# Reshaping an antibody against a Rib/alpha-like domain

The starting design is an antibody Fv that lies across several strands, a loop and a short helix of its target, a Rib/alpha-like domain-containing protein from Lactobacillus jensenii. Nothing here is measured in a lab: every structure and outcome is computed.

Target sequence: MTQRVETDSHGQLPENADSGIKNLGDLPEGTHAVWGQGAQTIVDGMKPGETKDVPATIEFPDGSTKDVTIPVYKTSTRDQGTLNLPTDKVPVDDTKHITDEDKGKVIDNVKKSNPDKDITDAHVDDDGTFHGKVDGQDVVVPGTETVVEKQKESLNPPTDKVPVDDTKHITDEDK

Starting design: VH: QVQLQQSGAELVKPGASVKLSCKASGYDFTNYIMNWVRQRPEQGLEWIGWIYAKYGLTQYNEKFKGKATLTTDTSSSTAYMQLSRLTSEDSAVYFCARVQNDNTFGYWGQGTLVTVSA VL: DIVMTQSPATLSVTPGDRVSLSCRASQSIRHILHWYQQKSHESPRLLIKYASRLASGIPSRFSGSGSGSDFTLSINSVEPEDVGVYYCQNMKTDATTFGAGTKLELK

The predicted pose of the binder on its target:
């Protein structure tokens, strides 16, 4: 009757539990599922990569219901491969020479879009490229995704990404 | 049939603690969250928190953190709420309510009256 | 932190009246709203689930409507036994919230 549901990259359940119904298309039209109380709290307490049964109910079009548990997998950083891109870019005067203040804003925006990740060794290059570590793995967000040139003439080409040393030794003057 | 039987009325002095019980029957106690709700005289329903014995999880209304402590004894199918440092503001009827997986509070205990009086 | 606002606070009615009780959420809760009836000296009773679905054993004179942040409980023709307080409940969040209630009383 049920199948595994995966959270999004932020550890959030889908709005409804329909994806946890096995073969939904074979059930009567109008069948749907809803999460029970505590569903998101259970998931919030899970470690990434865990699967736990989460309460839900299936509602049929005749008004009848069936209580179920749906196995929920909390997406891990290893499943993602990279960080989520920041939803906001930092407006800057020069996308190739951002200030230390703007580097701090880039770090904040990356962390805001990755609240489920423990990012260590965070630093930002002069072109806005973000570097850090998650679970001991180097992660990178290109400057083209972190900053934008002010004055809406954002036609300045993004700088090429320059590979950075994967070590933990960090300077804002990285190259 | 699902039944929630709450402990009897309490008359206590300010500064004391009280432990209220809600004994469940007619269902698998560990598979359903138990909620607690306060109703002060002539006032509305206030959610206090819930406990889920299956995973040992609780969530509290911020207003009741430090005031209420929720526990269970799965061998007796009983949920408990301890209220600490009681004041006259804590005088109320306290309900337990089992949530159904469809998110409704379909089963309520009869309520326990707590009176805090000097 | 979803605040549920019910209006009016008190509604005085005559048997046979058609009445509507309002519940407004401070942000969208989709349709994940329940209504409870509490008669004097009783535990609350589930009345409407998911904004519009009648709970088992509830008379058909009760109905619910709305979605998002605006919800209405309607009683087609009020009966004397409908006297009590009506609470809406947000269950979109695990930390559930109730409205302050609407008291229905007879004139």

Numbering runs sequentially along each chain, without an antibody numbering scheme. Binder residues are labelled heavy-chain or light-chain.

Target Q37, in a loop, is surrounded by heavy-chain I33, N35, W50, V99 and N103 and light-chain M91 and D94. On the target's helix, heavy-chain Y52, Y55 and L57 rest against I42. Heavy-chain N101 and D102 meet target strand residues D67 and T57. Light-chain Y50 covers target V34, while light-chain R30 and R53 form salt bridges with target E15 and E59.

## Heavy-chain G56D and N103G, light-chain Y50F

Carrying these three swaps, the modelled complex appears more stable than the starting one. In CDR-L2, light-chain F50 keeps the tyrosine's contact with target V34 and also lies against E59. Heavy-chain N103G, in CDR-H3, gives up hydrogen bonds to the backbone of target W35 and Q37, along with packing on G36. Heavy-chain position 56, in CDR-H2, has no lasting contact either way.

Light-chain R53 also reaches target P61 and G63, so the light chain may be settling better onto the strands, though the credit cannot be divided. This mutant becomes the running best.

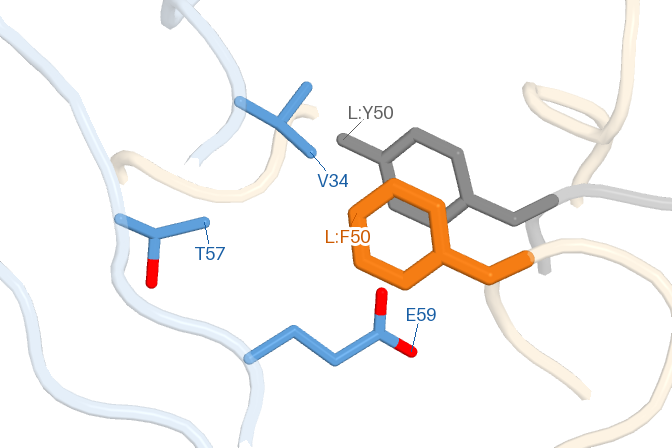
Light-chain Y50F beside target V34, T57 and E59, with the old side chain gray, the new one orange and target residues blue. Each close-up shows one of several predicted models, with close polar atoms joined by dashes; the description keeps to bonds found in a majority of the models.

## Heavy-chain N35Q, W50N and V99R

Should the binder carry these swaps, its predicted affinity falls sharply. All three original residues touch target Q37: heavy-chain N35 hydrogen-bonds to it, V99 packs against it, and W50 spans it along with target G38 and T41. The mutant cannot be placed reliably, so its contacts are unknown. Removing a broad aromatic ring while adding a long, charged arginine plausibly disrupts the pocket. The swaps are dropped.

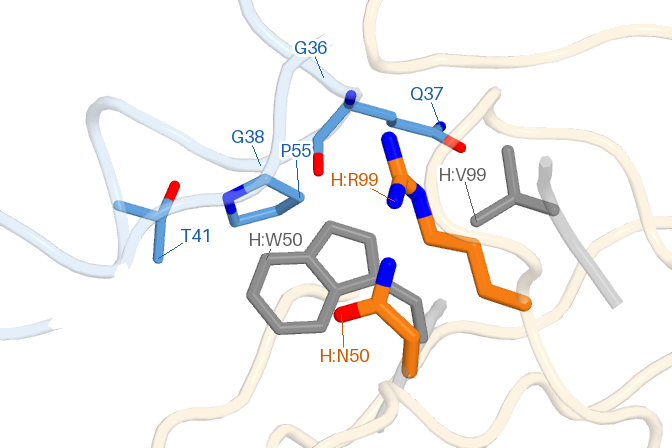
Heavy-chain W50N and V99R with target G36, Q37, G38, T41 and P55.

## Heavy-chain I33N

The complex formed with heavy-chain I33N is predicted to be looser than with the running best. This CDR-H1 isoleucine packs against target Q37, whereas asparagine hydrogen-bonds to both its side chain and its backbone. Farther away, light-chain F50 loses target V34, although heavy-chain Y32 and N101 pick up contacts.

A polar group must shed water to enter an interface, so new hydrogen bonds need not repay lost nonpolar packing. That may be the case here, and the isoleucine stays.

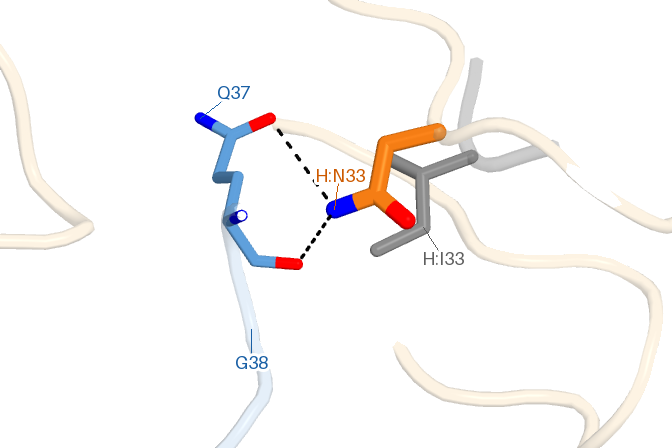
Heavy-chain I33N next to target Q37 and G38.

## Light-chain I32L

Carrying light-chain I32L, the modelled complex appears more stable than the running best. Isoleucine at this CDR-L1 position makes no consistent contact, but leucine reaches target V34. The two are isomers, with leucine branching one carbon farther from the backbone. That shape probably lets it cover the valine's hydrophobic surface. The swap joins the running best.

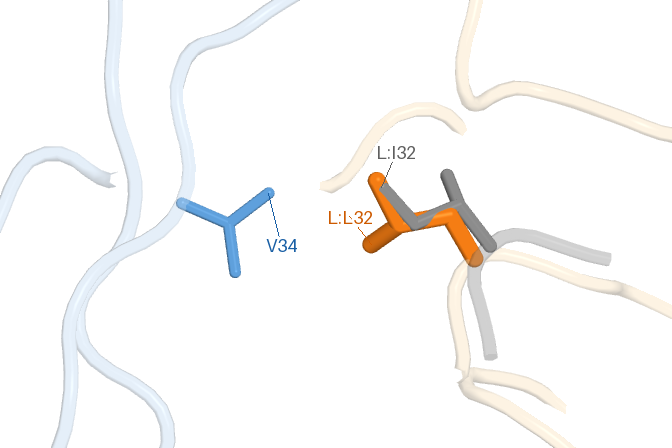
Light-chain I32L and target V34.

## Heavy-chain A53L and G103N, light-chain R53L

Should the binder carry this set, its affinity is expected to fall. Light-chain L53, in CDR-L2, keeps the arginine's contact with target G63 but cannot make its salt bridge to E59. The restored heavy-chain N103 again bonds to the backbone of target W35 and touches G36, while heavy-chain N101 loses a backbone bond to target A56. Heavy-chain position 53, in CDR-H2, stays clear of the target.

The lost salt bridge, a shifted CDR-H3 or added bulk within the antibody could each contribute. None of the swaps is kept from this mutant.

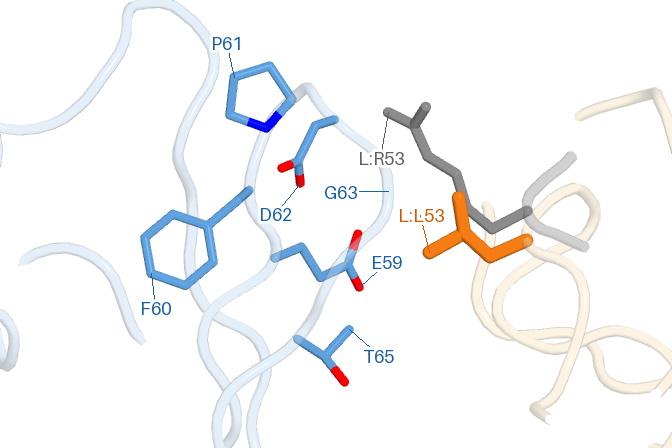
Light-chain R53L with target E59, F60, P61, D62, G63 and T65.

## Heavy-chain Y55L and N101G, light-chain K49R

The complex bearing these swaps is predicted to be much looser than with the running best. Heavy-chain L55, in CDR-H2, still meets target I42 but lacks the tyrosine's packing on K52 and hydrogen bond to the D53 backbone. Heavy-chain N101G trades bonds to the backbone of target A56 and V68 for bonds from its own backbone to target T57 and D67.

In the framework, light-chain K49 only grazes target T65, while arginine forms a salt bridge with E59. Light-chain H31 and F50 lose that same glutamate, so the bridge may displace existing contacts. The running best is unchanged.

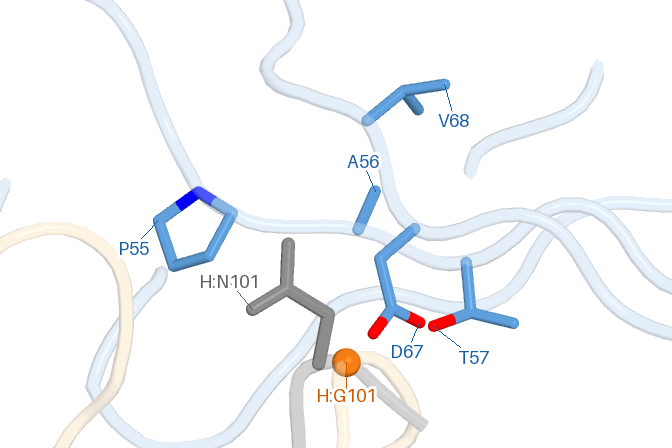
Heavy-chain N101G with target P55, A56, T57, D67 and V68.

## Heavy-chain W50T and D102A, light-chain M91A

Carrying these swaps, the modelled complex appears far less stable than the running best. Each shrinks a contacting side chain: heavy-chain W50 and light-chain M91, in CDR-L3, flank target Q37, and heavy-chain D102 rests on target T57. No dependable binding arrangement emerges. Hollowing out the Q37 pocket from two sides is a reasonable suspicion, and the mutant is set aside.

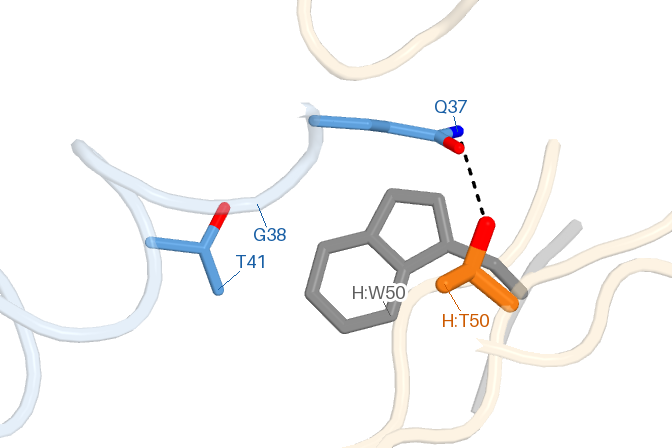
Heavy-chain W50T with target Q37, G38 and T41.

## Heavy-chain N31D

Should the binder carry heavy-chain N31D, its predicted affinity holds roughly steady. Neither residue at this CDR-H1 position stays in touch with the target. Aspartate adds a negative charge with little change in shape, apparently too far away to matter. The running best keeps its asparagine.

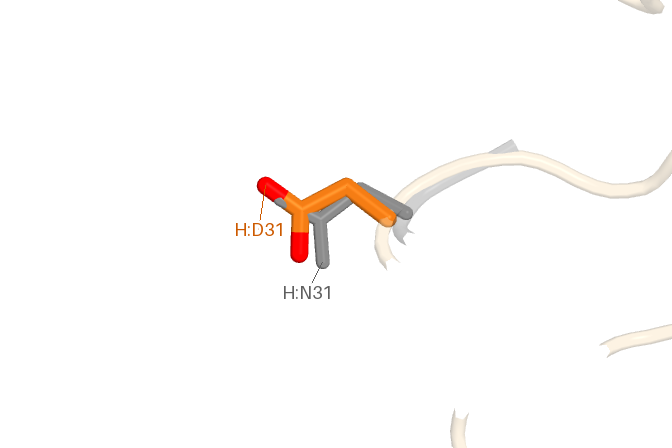
Heavy-chain N31D, with no target residue close enough to be drawn.

## Light-chain F50I

The complex formed with light-chain F50I is predicted to be looser than with the running best. Phenylalanine touches target V34 and E59, but isoleucine retains only E59, and light-chain H31 loses its hydrogen bond to that glutamate. Small gains at heavy-chain Y32 and N101 do not compensate. Hydrophobicity alone seems insufficient here, since the shorter, branched side chain lacks the ring's span. Phenylalanine stays.

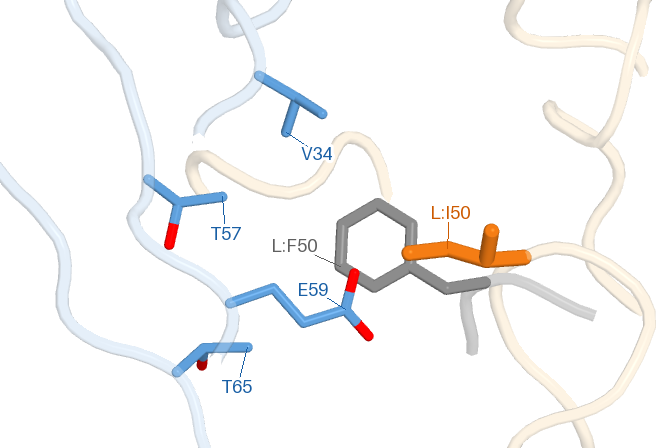
Light-chain F50I with target V34, T57, E59 and T65.

## Heavy-chain N35T and W50L, light-chain D94N

Carrying these swaps, the modelled complex appears far less stable than the running best. Heavy-chain N35 and W50 both line the pocket for target Q37, and light-chain D94, in CDR-L3, hydrogen-bonds to target Q37, G38 and T41. The mutant's position on the target is too uncertain to read contacts from.

Heavy-chain W50 has now been replaced in three mutants with this result, always alongside other swaps, which implicates it without proving it responsible. The running best stands.

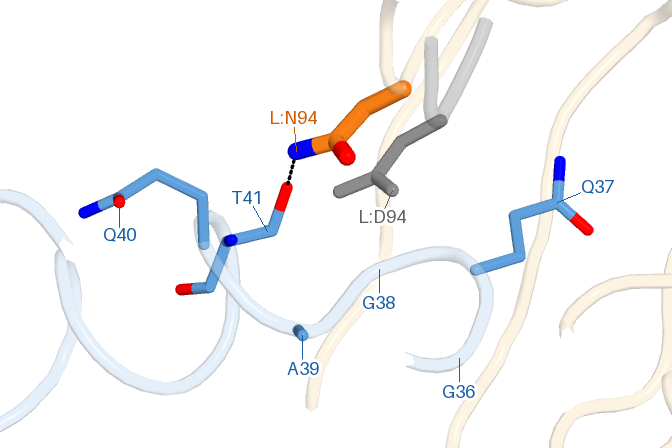
Light-chain D94N beside the target stretch from G36 to T41.

## Heavy-chain Y52F, light-chain R53L and A95P

Should the binder carry these swaps, its affinity is predicted to rise. Heavy-chain F52 packs on target I42 as the tyrosine does. Light-chain L53 again keeps target G63 and gives up the E59 salt bridge. Light-chain P95 has no regular target contact, though proline may stiffen CDR-L3.

The surroundings shift as well. Light-chain D94 loses its bonds to target Q37 and G38, while heavy-chain Q59 bonds to target T41, heavy-chain N101 reaches target P55, and the heavy-chain D102 backbone bonds to target D67. Light-chain R53L has now accompanied both a loss and a gain, so its own effect is unresolved, but the salt bridge looks dispensable. All three swaps enter the running best.

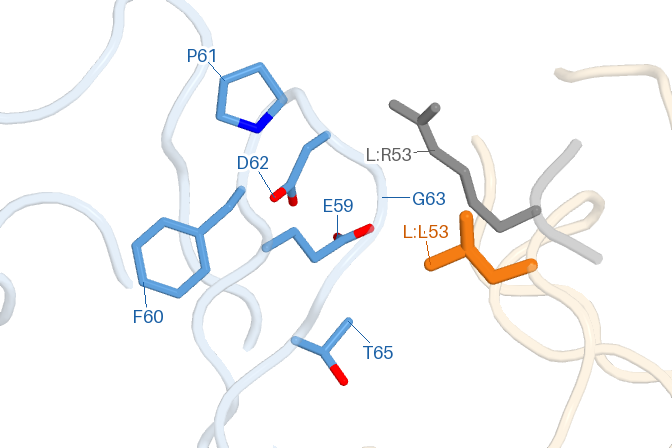
Light-chain R53L with target residues E59 through G63 and T65.

## Heavy-chain N101K and D102E, light-chain L32M

The complex bearing these swaps is predicted to be much looser than with the running best. Heavy-chain N101 packs on target P55 and D67 and bonds to the V68 backbone, whereas lysine merely brushes D67 despite their opposite charges. Heavy-chain E102 retains the backbone bond to target D67 but loses T57. Light-chain M32 still covers target V34.

The lost contacts cluster in CDR-H3, suggesting that longer side chains fit poorly against these strands. The swaps are discarded.

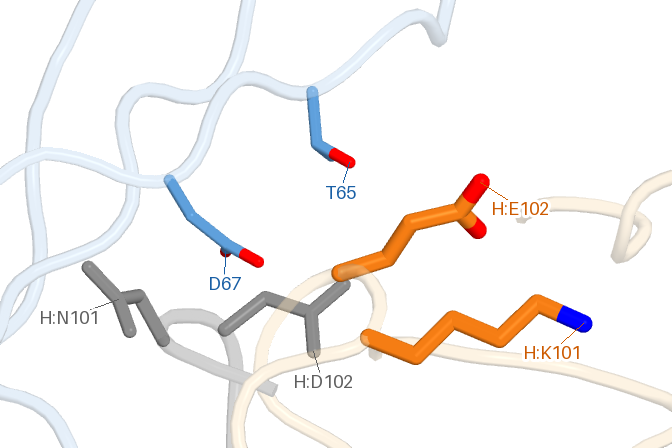
Heavy-chain N101K and D102E with target T65 and D67, the old binder laid onto the new pose.

## Light-chain R30Q, F50Y and L53R

Carrying these swaps, the modelled complex appears far less stable than the running best. In CDR-L1, light-chain Q30 loses the arginine's salt bridge with target E15 and scarcely reaches it. Light-chain F50 by now spans target V34, T57, E59 and T65, of which tyrosine keeps only E59. Light-chain R53 regains its bridge to target E59, but heavy-chain N101 and D102 lose contacts. Any of the three could contribute, and none is retained.

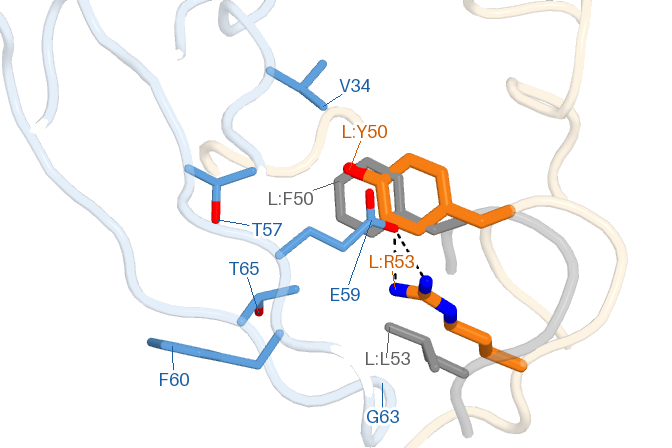
Light-chain F50Y and L53R with target V34, T57, E59, F60, G63 and T65.

## Light-chain F50Y

Should the binder carry light-chain F50Y alone, its predicted affinity falls sharply. Tyrosine still touches target V34, T57 and E59 but loses T65. Light-chain L53 takes up packing on target E59 as light-chain H31 loses it, and the heavy-chain D102 backbone bond to target D67 disappears.

These modest shifts do not fully explain so large a drop. The added hydroxyl may be crowded, or buried without a partner. This swap could by itself account for the previous mutant's decline, and phenylalanine stays.

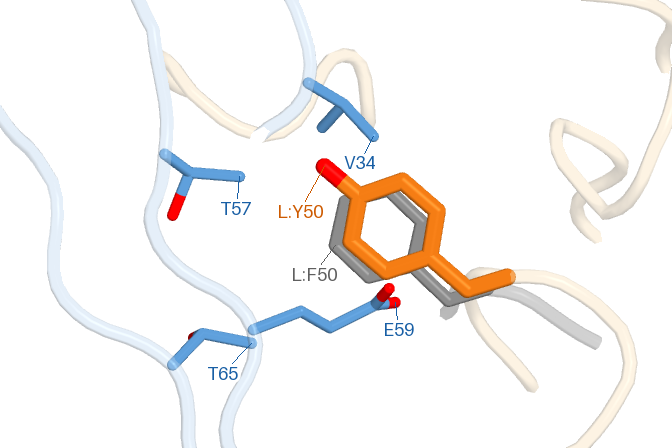
Light-chain F50Y with target V34, T57, E59 and T65.

## The final design

The overall best carries heavy-chain Y52F, G56D and N103G with light-chain I32L, Y50F, R53L and A95P. Its interface is modelled with confidence, and it is predicted to bind far better than the starting design.

Final sequence: VH: QVQLQQSGAELVKPGASVKLSCKASGYDFTNYIMNWVRQRPEQGLEWIGWIFAKYDLTQYNEKFKGKATLTTDTSSSTAYMQLSRLTSEDSAVYFCARVQNDGTFGYWGQGTLVTVSA VL: DIVMTQSPATLSVTPGDRVSLSCRASQSIRHLLHWYQQKSHESPRLLIKFASLLASGIPSRFSGSGSGSDFTLSINSVEPEDVGVYYCQNMKTDPTTFGAGTKLELK

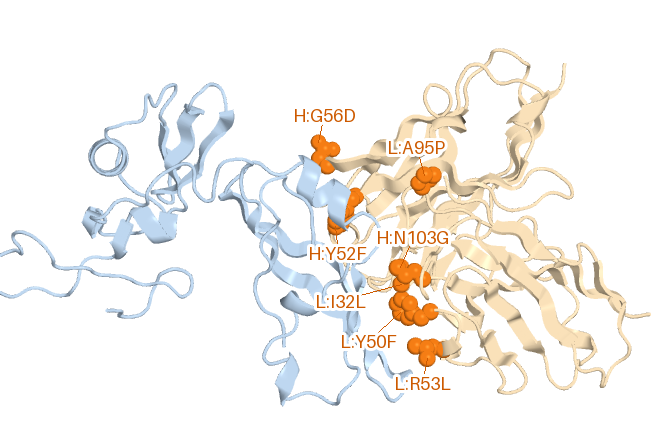
The whole final complex, with the target pale blue, the binder pale orange and side chains that differ from the start as orange spheres.

## What this target wants from a binder

The predictions favor a snug pocket around target Q37, with heavy-chain I33, W50 and V99 and light-chain M91 as walls and heavy-chain N35 as a hydrogen-bond partner. On the target's strands, single swaps support leucine over isoleucine at light-chain 32, against target V34, and phenylalanine over isoleucine or tyrosine at light-chain 50.

Less directly, they favor aromatic residues at heavy-chain 52 and 55 around target I42, short polar residues at heavy-chain 101 and 102 near target T57 and D67, and light-chain R30 opposite target E15.

They argue against hollowing out the Q37 pocket, making heavy-chain 33 polar, or adding a hydroxyl to the light-chain 50 ring. Extra hydrogen bonds and salt bridges to target E59 offer no assured gain, and the computed results lean toward close, well-shaped packing.